Engineer: The site on this double zinc ribbon domain-containing protein mixes nonpolar helical surface with glutamates and arginines. How does a binder cover the greasy part while accommodating the charges beside it?

Target sequence: MVHVLDFLLPPRCGGCRRIGSWLCGGCRARIRHLEEPLCRRCGVELPSARRECGCRARLKSLSRLRSAVAYEGPIERAVHRFKYEGWRRLAVPLAMLIAERLAVEGVSAPWVVSVPLHPQRLGQRGFNQAELLARELRRRLALGSPAGVLVRTRPNPPQVGQDRKRRFENVAGAFVWKGGAIEAESILLVDDVATTGATLDACASALRAAGSGPVTGVSVARVNV

Starting binder, an 86-residue minibinder: MKRTEEERNARSLRKLYREALRDSRALRRAGGRAYRRAVAWRKFAGKALLDALRRDLAEAEARGDRRRARRVRRQLRRLRRSMRRQ

In silico complex, binder last:
Amino acid sequence: MVHVLDFLLPPRCGGCRRIGSWLCGGCRARIRHLEEPLCRRCGVELPSARRECGCRARLKSLSRLRSAVAYEGPIERAVHRFKYEGWRRLAVPLAMLIAERLAVEGVSAPWVVSVPLHPQRLGQRGFNQAELLARELRRRLALGSPAGVLVRTRPNPPQVGQDRKRRFENVAGAFVWKGGAIEAESILLVDDVATTGATLDACASALRAAGSGPVTGVSVARVNV
Amino acid sequence: MKRTEEERNARSLRKLYREALRDSRALRRAGGRAYRRAVAWRKFAGKALLDALRRDLAEAEARGDRRRARRVRRQLRRLRRSMRRQ
């Protein structure tokens, strides 16, 4: 009976909860896209005169980090429901935001890899949001993944209130590639939200050590500090 | 016979390109950043479809499937023509 009822329930908007779609036209119109000028490496919005935000010293393994939209308004609500309320179908419209950012940036790669959850958190939550996004990107864009899996080997410490240096230190060495060598192919490395990019850079380090080509980090949303 | 992965990918990307083309046309009068994003998306989808059709053709030729190969060649010609008109 529960399966039948779940099958019959209409979609609700992740932004406003209105029935009809997973991300309605009204909420889509209120999304704030990140606009040029952007930092060439980490993709944060810059004052018009600047070219960089100083992130180069910290983002050592990513070739580039890009986020589709600002973490605010309907996106903040949709990401929260995606992460914490089990709204797995939100992967569909949220992955499309990433795909559209890639198009604007002219970025392509044959492989898509997700940022992993630690096994303990995966057991508690039941799914990895980044993997749901990566699967949608692979499906929509006819892309693949290398043979293997990126795993998180340490729990993520609480990062609320930490400065940027501590965030990078906390994740250094926390990821390993389990699989054969990755032949020099470019990788899209996917997460749902980026703040400093520390997690994405640590994942990129593991992929580079396994032999990958350039790693572009992408996220649905960017926290603007 | 069931469609192969390459046939399914090409079919899916044709739908994506048609939607992208429609959306960019609908925003042309409005212009601005929304229009420019729609154009970038259409160009990206067109390139992805072109690559998928090339793979579909290569598979059809490798299998000796002449009817499929002719169909894909027509789709490639139509796509190239569509992309030039934009």
């Amino acid at each position: 009976m529960v399966h039948v009822l779940d099958f019959l329930l209409p979609p609700r908007c992740g932004g406003c909860r209105r029935i009809g779609s997973w991300l309605c036209g009204g909420c889509r119109a209120r999304i704030r896209h990140l606009e040029e000028p952007l930092c060439r490496r980490c993709g944060v919005e810059l004052p018009s005169a600047r070219r960089e935000c100083g992130c180069r010293a910290r983002l050592k393994s990513l070739s580039r980090l890009r986020s589709a939209v600002a973490y605010e308004g309907p996106i903040e609500r949709a990401v929260h429901r995606f992460k914490y309320e089990g709204w797995r179908r939100l992967a569909v419209p949220l992955a499309m935001l990433i795909a559209e950012r890639l198009a604007v940036e002219g970025v392509s790669a044959p492989w898509v890899v997700s940022v992993p959850l630690h096994p303990q958190r995966l057991g508690q939550r039941g799914f990895n949001q980044a993997e749901l996004l990566a699967r949608e990107l692979r499906r929509r864009l006819a892309l693949g993944s290398p043979a293997g899996v990126l795993v998180r080997t340490r729990p993520n410490p609480p990062q609320v209130g930490q400065d940027r240096k501590r965030r990078f230190e906390n994740v250094a060495g926390a990821f390993v590639w389990k699989g054969g060598a990755i032949e020099a192919e470019s990788i899209l490395l996917v997460d749902d939200v980026a703040t400093t990019g520390a997690t994405l850079d640590a994942c990129a380090s593991a992929l580079r050590a396994a032999g990958s080509g350039p790693v572009t980090g992408v996220s649905v949303a960017r926290v603007n500090v | 016979m069931k469609r192969t992965e390459e046939e399914r990918n090409a079919r899916s990307l044709r739908k994506l390109y048609r939607e992208a083309l429609r959306d960019s046309r609908a925003l042309r009068r409005a212009g601005g950043r929304a229009y420019r994003r729609a154009v970038a998306w259409r160009k990206f989808a067109g390139k992805a479809l072109l690559d998928a059709l090339r793979r579909d053709l290569a598979e059809a030729e490798a299998r000796g499937d002449r009817r499929r190969a002719r169909r894909v060649r027509r789709q490639l010609r139509r796509l190239r023509r569509s992309m030039r008109r934009q």

Analyst: All structures and outcomes here are computed predictions, not measurements. The binder starts with its first helix against the target's Arg140, Leu141 and Ala142. Its second helix runs from the target's His33 and Glu35 across the stretch from Met96 to Val104. This is the incumbent, the best design so far, until another beats it.

Engineer: Take Glu19Tyr/Arg37Ala. The binder's Glu19 grazes the target's Arg140, while Arg37 rests on His33 and forms a salt bridge with Glu35. Is this a worse binder?

Analyst: Yes, it is predicted to bind far worse, with no reliable pose. Alanine cannot keep the salt bridge, and tyrosine removes a negative charge near an arginine. Either could matter.

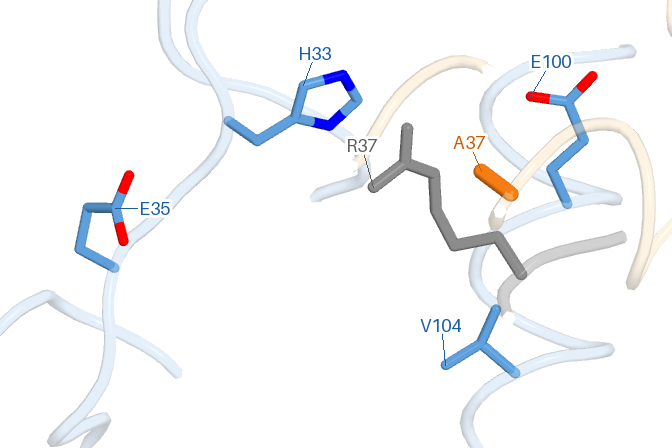
Arg37Ala near target His33, Glu35, Glu100 and Val104, with the old side chain gray, the new one orange and target residues blue. These views use one predicted model apiece and draw its polar contacts as dashes; the text goes by what most predictions agree on, which may be fewer bonds.

Engineer: Does Leu13Phe/Arg37Phe improve binding? The binder's Leu13 lies against the target's Leu141, and Arg37 again gives up His33 and Glu35.

Analyst: No, the prediction is a large regression, and the binder finds no settled position. Aromatic rings offer nonpolar surface, but perhaps cannot replace leucine's shape or arginine's charge.

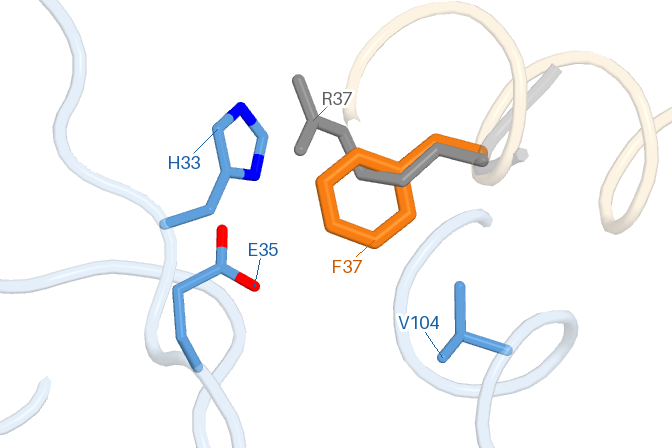
Arg37Phe, overlaid on the earlier pose, near target His33, Glu35 and Val104.

Engineer: In Leu16Ile/Glu19Lys, both original residues meet the target's Arg140, the glutamate only lightly. Better or worse?

Analyst: Far worse in the prediction, with the placement uncertain. Lysine may repel Arg140, while isoleucine branches closer to the backbone than leucine and may fit differently.

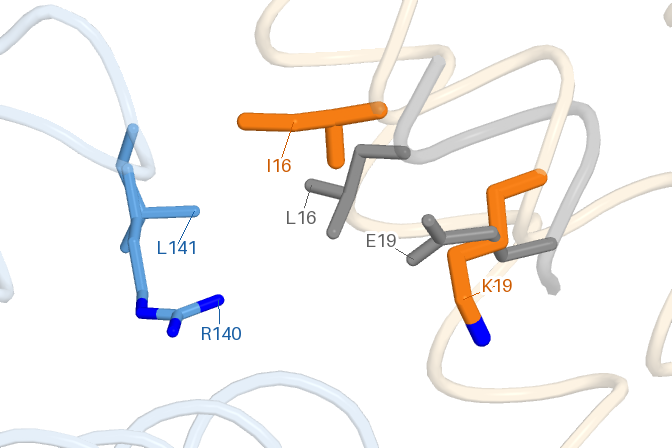
Leu16Ile/Glu19Lys near target Arg140 and Leu141.

Engineer: On the second helix, Ala40 touches the target's Val104, and Phe44 covers Ala103 and Leu141. Does Ala40Ile/Phe44Arg weaken binding?

Analyst: Yes, predicted binding falls sharply, and no dependable complex emerges. Isoleucine may crowd a close approach, and arginine brings charge to a nonpolar patch.

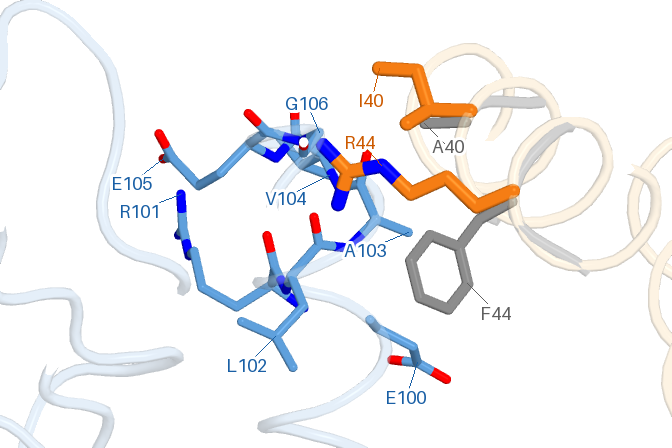
Ala40Ile/Phe44Arg, overlaid on the earlier pose, near target Glu100 through Gly106.

Engineer: Is Leu16Tyr/Phe44Ile an improvement? It replaces the leucine on the target's Arg140 and the ring on Ala103 and Leu141.

Analyst: No, a large predicted regression, without a trustworthy pose. Isoleucine keeps position 44 nonpolar, so its shape may matter too, though the bulkier tyrosine could equally be responsible.

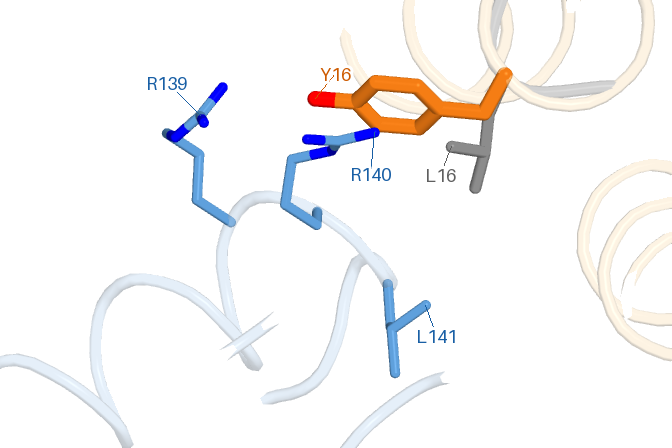
Leu16Tyr, overlaid on the earlier pose, near target Arg139, Arg140 and Leu141.

Engineer: Leu13Trp/Arg37Tyr changes the residue on the target's Leu141 and the one on His33 and Glu35. Would it bind better or worse?

Analyst: Worse than the incumbent, as modelled. Trp13 still meets Leu141. Tyr37 lies against the target's His33, Glu100, Arg101 and Val104, with hydrogen bonds to Arg101 and the Leu34 backbone. The pose shifts, so the binder's Asp23 pairs with the target's Arg28, and its Leu27 reaches Arg28 and Ala29. However, the Glu35 bridge from position 37 is gone, and the binder's Asn9 leaves Ala142. The new contacts apparently fail to repay those losses.

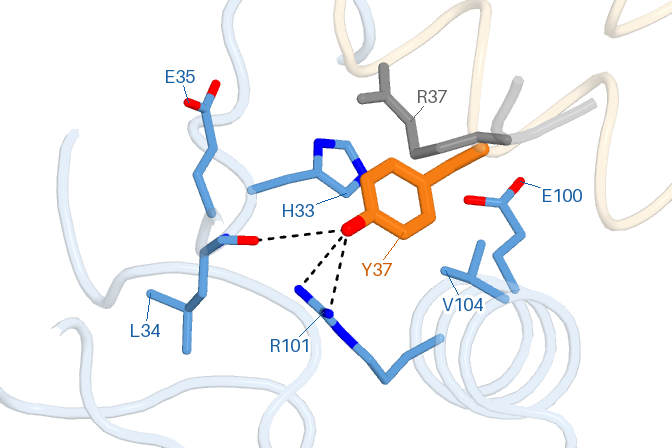
Arg37Tyr near target His33, Leu34, Glu35, Glu100, Arg101 and Val104.

Engineer: Consider Leu13His/Arg33Met. Leu13 contacts the target's Leu141, and the binder's Arg33 forms its own salt bridge with Glu35. Is binding poorer?

Analyst: Yes, much poorer by prediction, with no clear docking position. Polar histidine may be a poor partner for Leu141, but the simultaneous loss of a bridge obscures the cause.

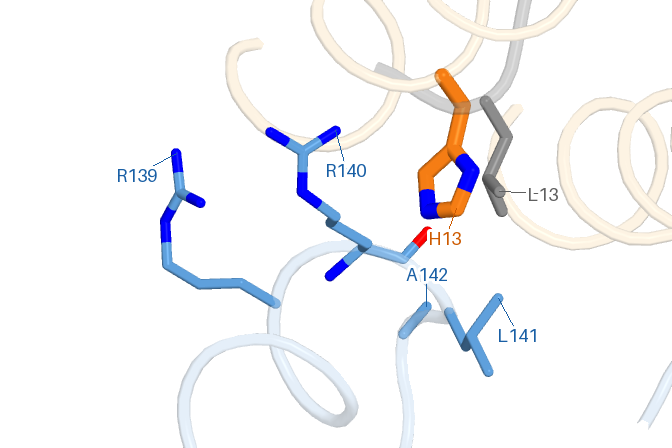
Leu13His near target Arg139, Arg140, Leu141 and Ala142.

Engineer: The binder's Asn9 sits on the target's Ala142, and Leu16 on Arg140. Does Asn9Gln/Leu16Arg improve matters?

Analyst: No, computed binding drops steeply and the pose is unresolved. Glutamine merely lengthens an amide, so placing arginine against arginine seems the likelier problem.

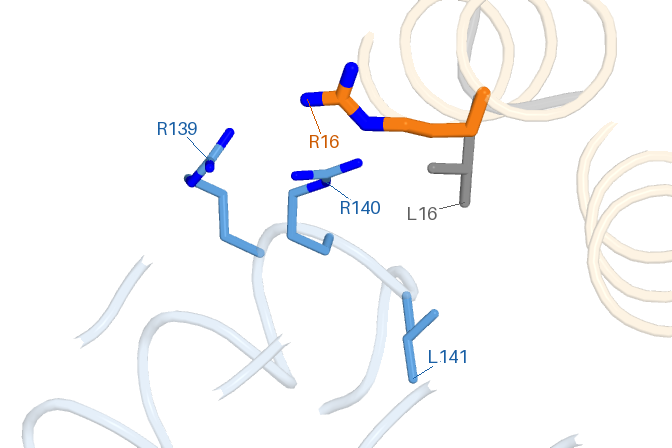
Leu16Arg, overlaid on the earlier pose, near target Arg139, Arg140 and Leu141.

Engineer: Arg33Leu/Arg37Tyr replaces both arginines that pair with the target's Glu35, one also touching His33. Which way does binding move?

Analyst: It is expected to be far worse, and no convincing arrangement appears. Tyr37 has a defined pose in the design that keeps Arg33, so losing both charges may be costly, although those designs also differ at position 13.

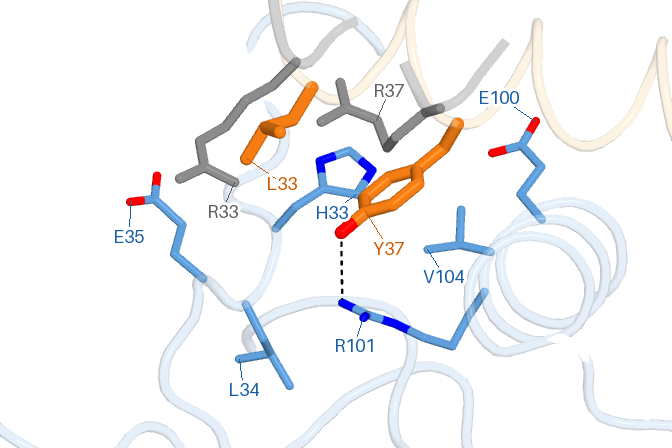
Arg33Leu/Arg37Tyr near target His33, Leu34, Glu35, Glu100, Arg101 and Val104.

Engineer: Is Arg33Tyr/Phe44Lys a worse binder? Arg33 pairs with the target's Glu35, and Phe44 covers Ala103 and Leu141.

Analyst: Yes, far worse in the model, which cannot place it reliably. Besides the lost bridge, burying lysine's charge on that patch would probably be expensive.

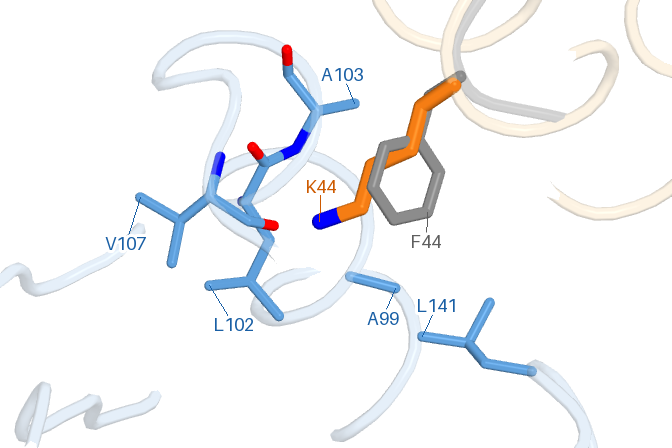
Phe44Lys, overlaid on the earlier pose, near target Ala99, Leu102, Ala103, Val107 and Leu141.

Engineer: Ala40Glu/Phe44Ser alters the residues over the target's Val104, Ala103 and Leu141. Is that an improvement?

Analyst: No, a large predicted regression with no firm pose. Both replacements are polar, and these target side chains offer no hydrogen bonds to compensate for displaced water.

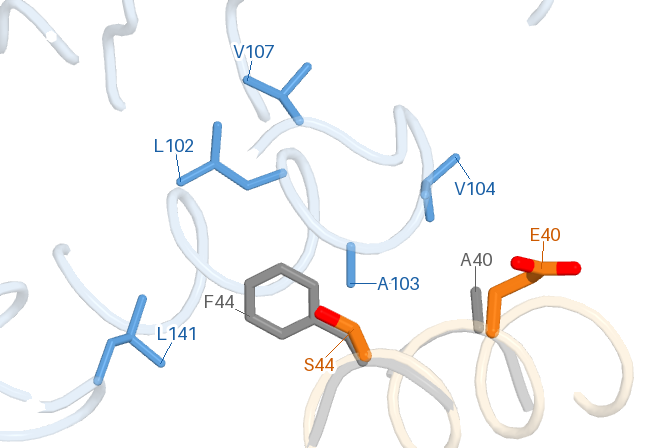
Ala40Glu/Phe44Ser, overlaid on the earlier pose, near target Leu102, Ala103, Val104, Val107 and Leu141.

Engineer: Would Leu16Ile/Arg37Gly bind better or worse? Leu16 leans on the target's Arg140, and Arg37 on His33 and Glu35.

Analyst: Much worse, by prediction, with its position undetermined. Glycine removes the side chain and may loosen the helix, but isoleucine could contribute too.

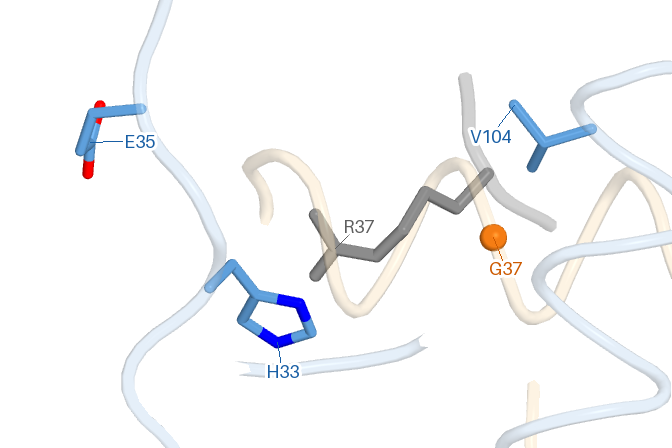
Arg37Gly near target His33, Glu35 and Val104.

Engineer: In Phe44Gly/Arg55Lys, the original ring covers the target's Ala103 and Leu141, while Arg55 makes no lasting contact. Does binding suffer?

Analyst: Yes, severely in the prediction, and no credible pose remains. The mutation at 55 is conservative, which points toward losing the ring, though it does not isolate it.

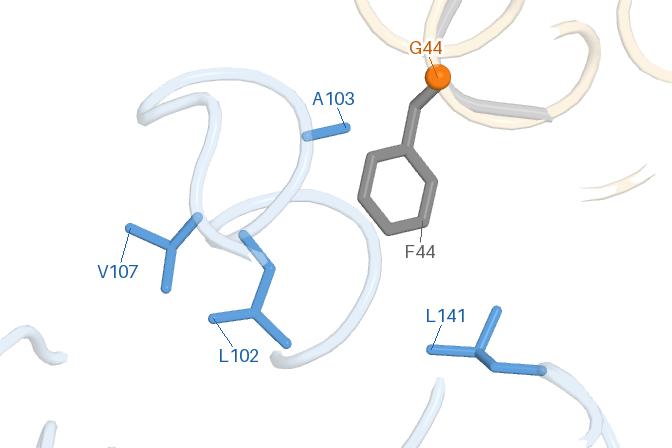
Phe44Gly, overlaid on the earlier pose, near target Leu102, Ala103, Val107 and Leu141.

Engineer: Does Asp23Glu/Arg33Ala improve binding? The binder's Asp23 has no steady partner, and Arg33 bridges to the target's Glu35.

Analyst: Yes, it is a predicted improvement and becomes the incumbent. Ala33 only brushes Glu35, and Glu23 approaches the target's like-charged Glu100, so these contacts do not explain the gain. The binder's Arg37 now also reaches Val104, which may help. The Arg33 bridge is evidently dispensable in this combination.

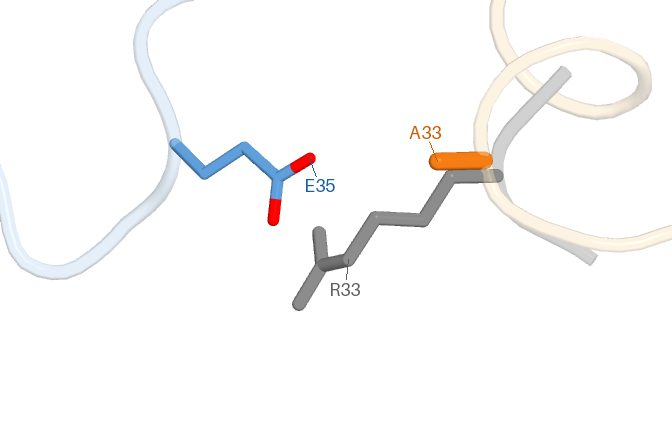
Arg33Ala near target Glu35.

Engineer: On that incumbent, take Ser12Asn/Ala48Lys. Ser12 skims the target's Arg139 and Arg140, and Ala48 has no regular contact. Better or worse?

Analyst: Better, as computed, so both mutations carry forward. Asn12 lightly touches Arg139, and Lys48 grazes the target's Ser108, Leu141 and Leu143. Meanwhile the binder's Leu13 loses its packing on Leu141, and Trp41 loses Ala103. Longer polar side chains may suit the rim, but such faint contacts leave the reason unclear.

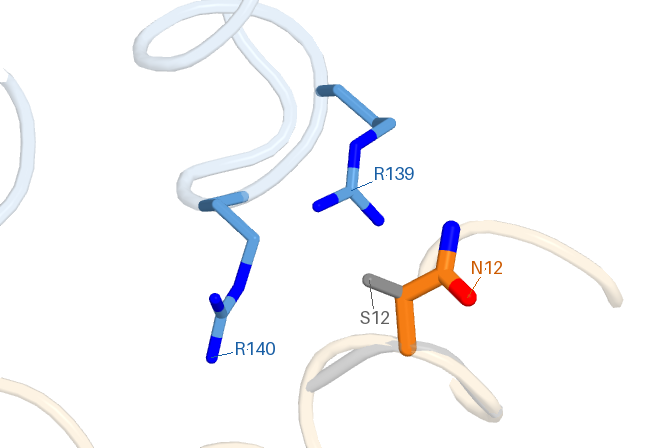
Ser12Asn near target Arg139 and Arg140.

Engineer: Now Trp41Leu/Ala45Val. The binder's Trp41 spans the target's Met96, Ala99, Glu100 and Leu141, while Ala45 makes no steady contact. Is it worse than the incumbent?

Analyst: No, it is predicted to bind better and takes over. Leu41 settles on Ala99, Glu100 and Ala103, and Val45 just reaches Leu141. On the first helix, Asn12 gains a hydrogen bond to the target's Arg139 backbone, and Leu13 packs against Leu141 and Ala142. A smaller residue at 41 may let both helices seat more closely, although valine could share the credit.

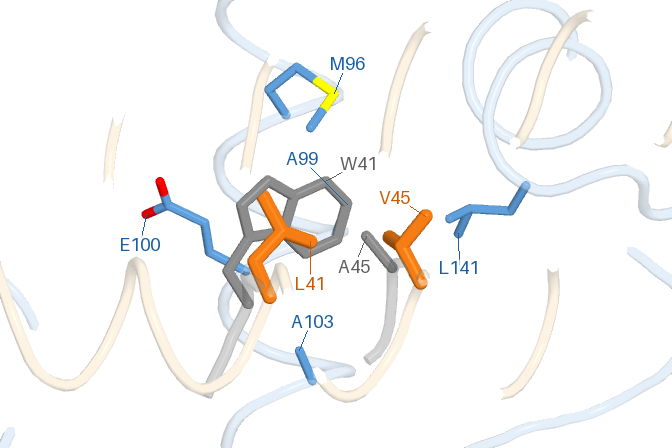
Trp41Leu/Ala45Val near target Met96, Ala99, Glu100, Ala103 and Leu141.

Engineer: Leu16 now touches the target's Met96 and Arg140, and Phe44 covers Leu102, Ala103, Val107 and Leu141. Is Leu16Ile/Phe44Ala an improvement?

Analyst: No, a large predicted regression, with no secure placement. Alanine probably leaves that patch uncovered, but Leu16Ile appears only in designs that fare badly and may also hurt.

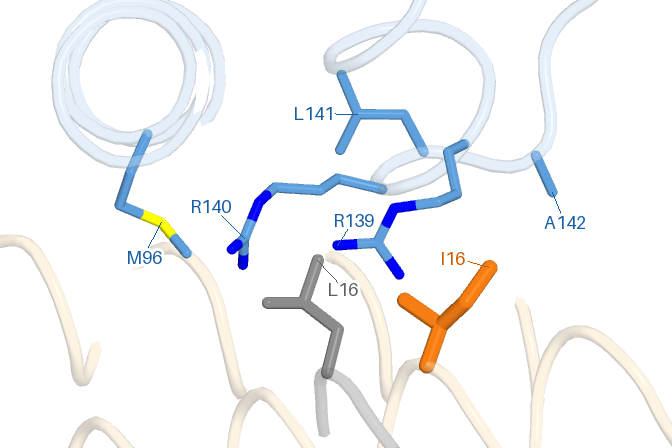
Leu16Ile near target Met96, Arg139, Arg140, Leu141 and Ala142.

Engineer: Which design is best overall?

Analyst: The one carrying Ser12Asn/Asp23Glu/Arg33Ala/Trp41Leu/Ala45Val/Ala48Lys. It is predicted to bind far better than the start, with a confidently modelled interface.

Final sequence: MKRTEEERNARNLRKLYREALRESRALRRAGGAAYRRAVALRKFVGKKLLDALRRDLAEAEARGDRRRARRVRRQLRRLRRSMRRQ

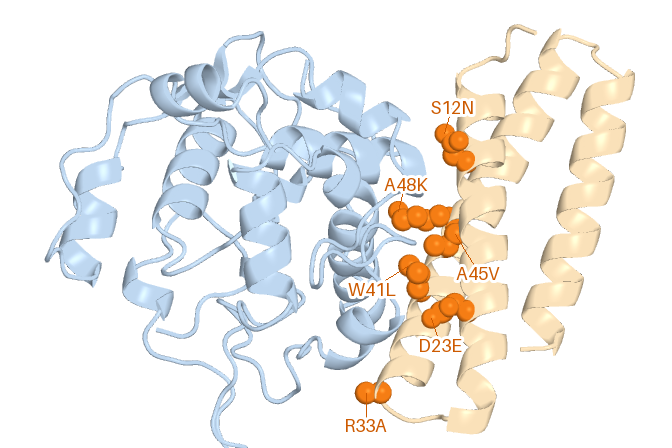
The final complex, with the target pale blue, the binder pale orange and side chains that differ from the start as orange spheres.

Engineer: What does this target want from a binder?

Analyst: The predictions favor a well-fitted nonpolar center. The binder's Phe44 covers the target's Leu102, Ala103, Val107 and Leu141, with small Ala40 against Ala103 and Val104, and medium-sized Leu41 on Ala99, Glu100 and Ala103. Leu13 meets Leu141 and Ala142, and Leu16 meets Met96 and Arg140.

Around that center, they favor matched polar groups. The binder's Arg37 ends up hydrogen bonded to the target's His33 and salt bridged to Glu100, and Glu19 pairs with Arg140. Asn12 bonds to the Arg139 backbone, Lys48 bonds to Ser108, and Asn9 rests on Ala142.

They disfavor replacing Phe44, Arg37, Leu16 or Leu13, adding bulk or charge at 40, and putting positive charge beside the target's Arg140. Because every mutation comes with a partner, these preferences are inferences from combinations.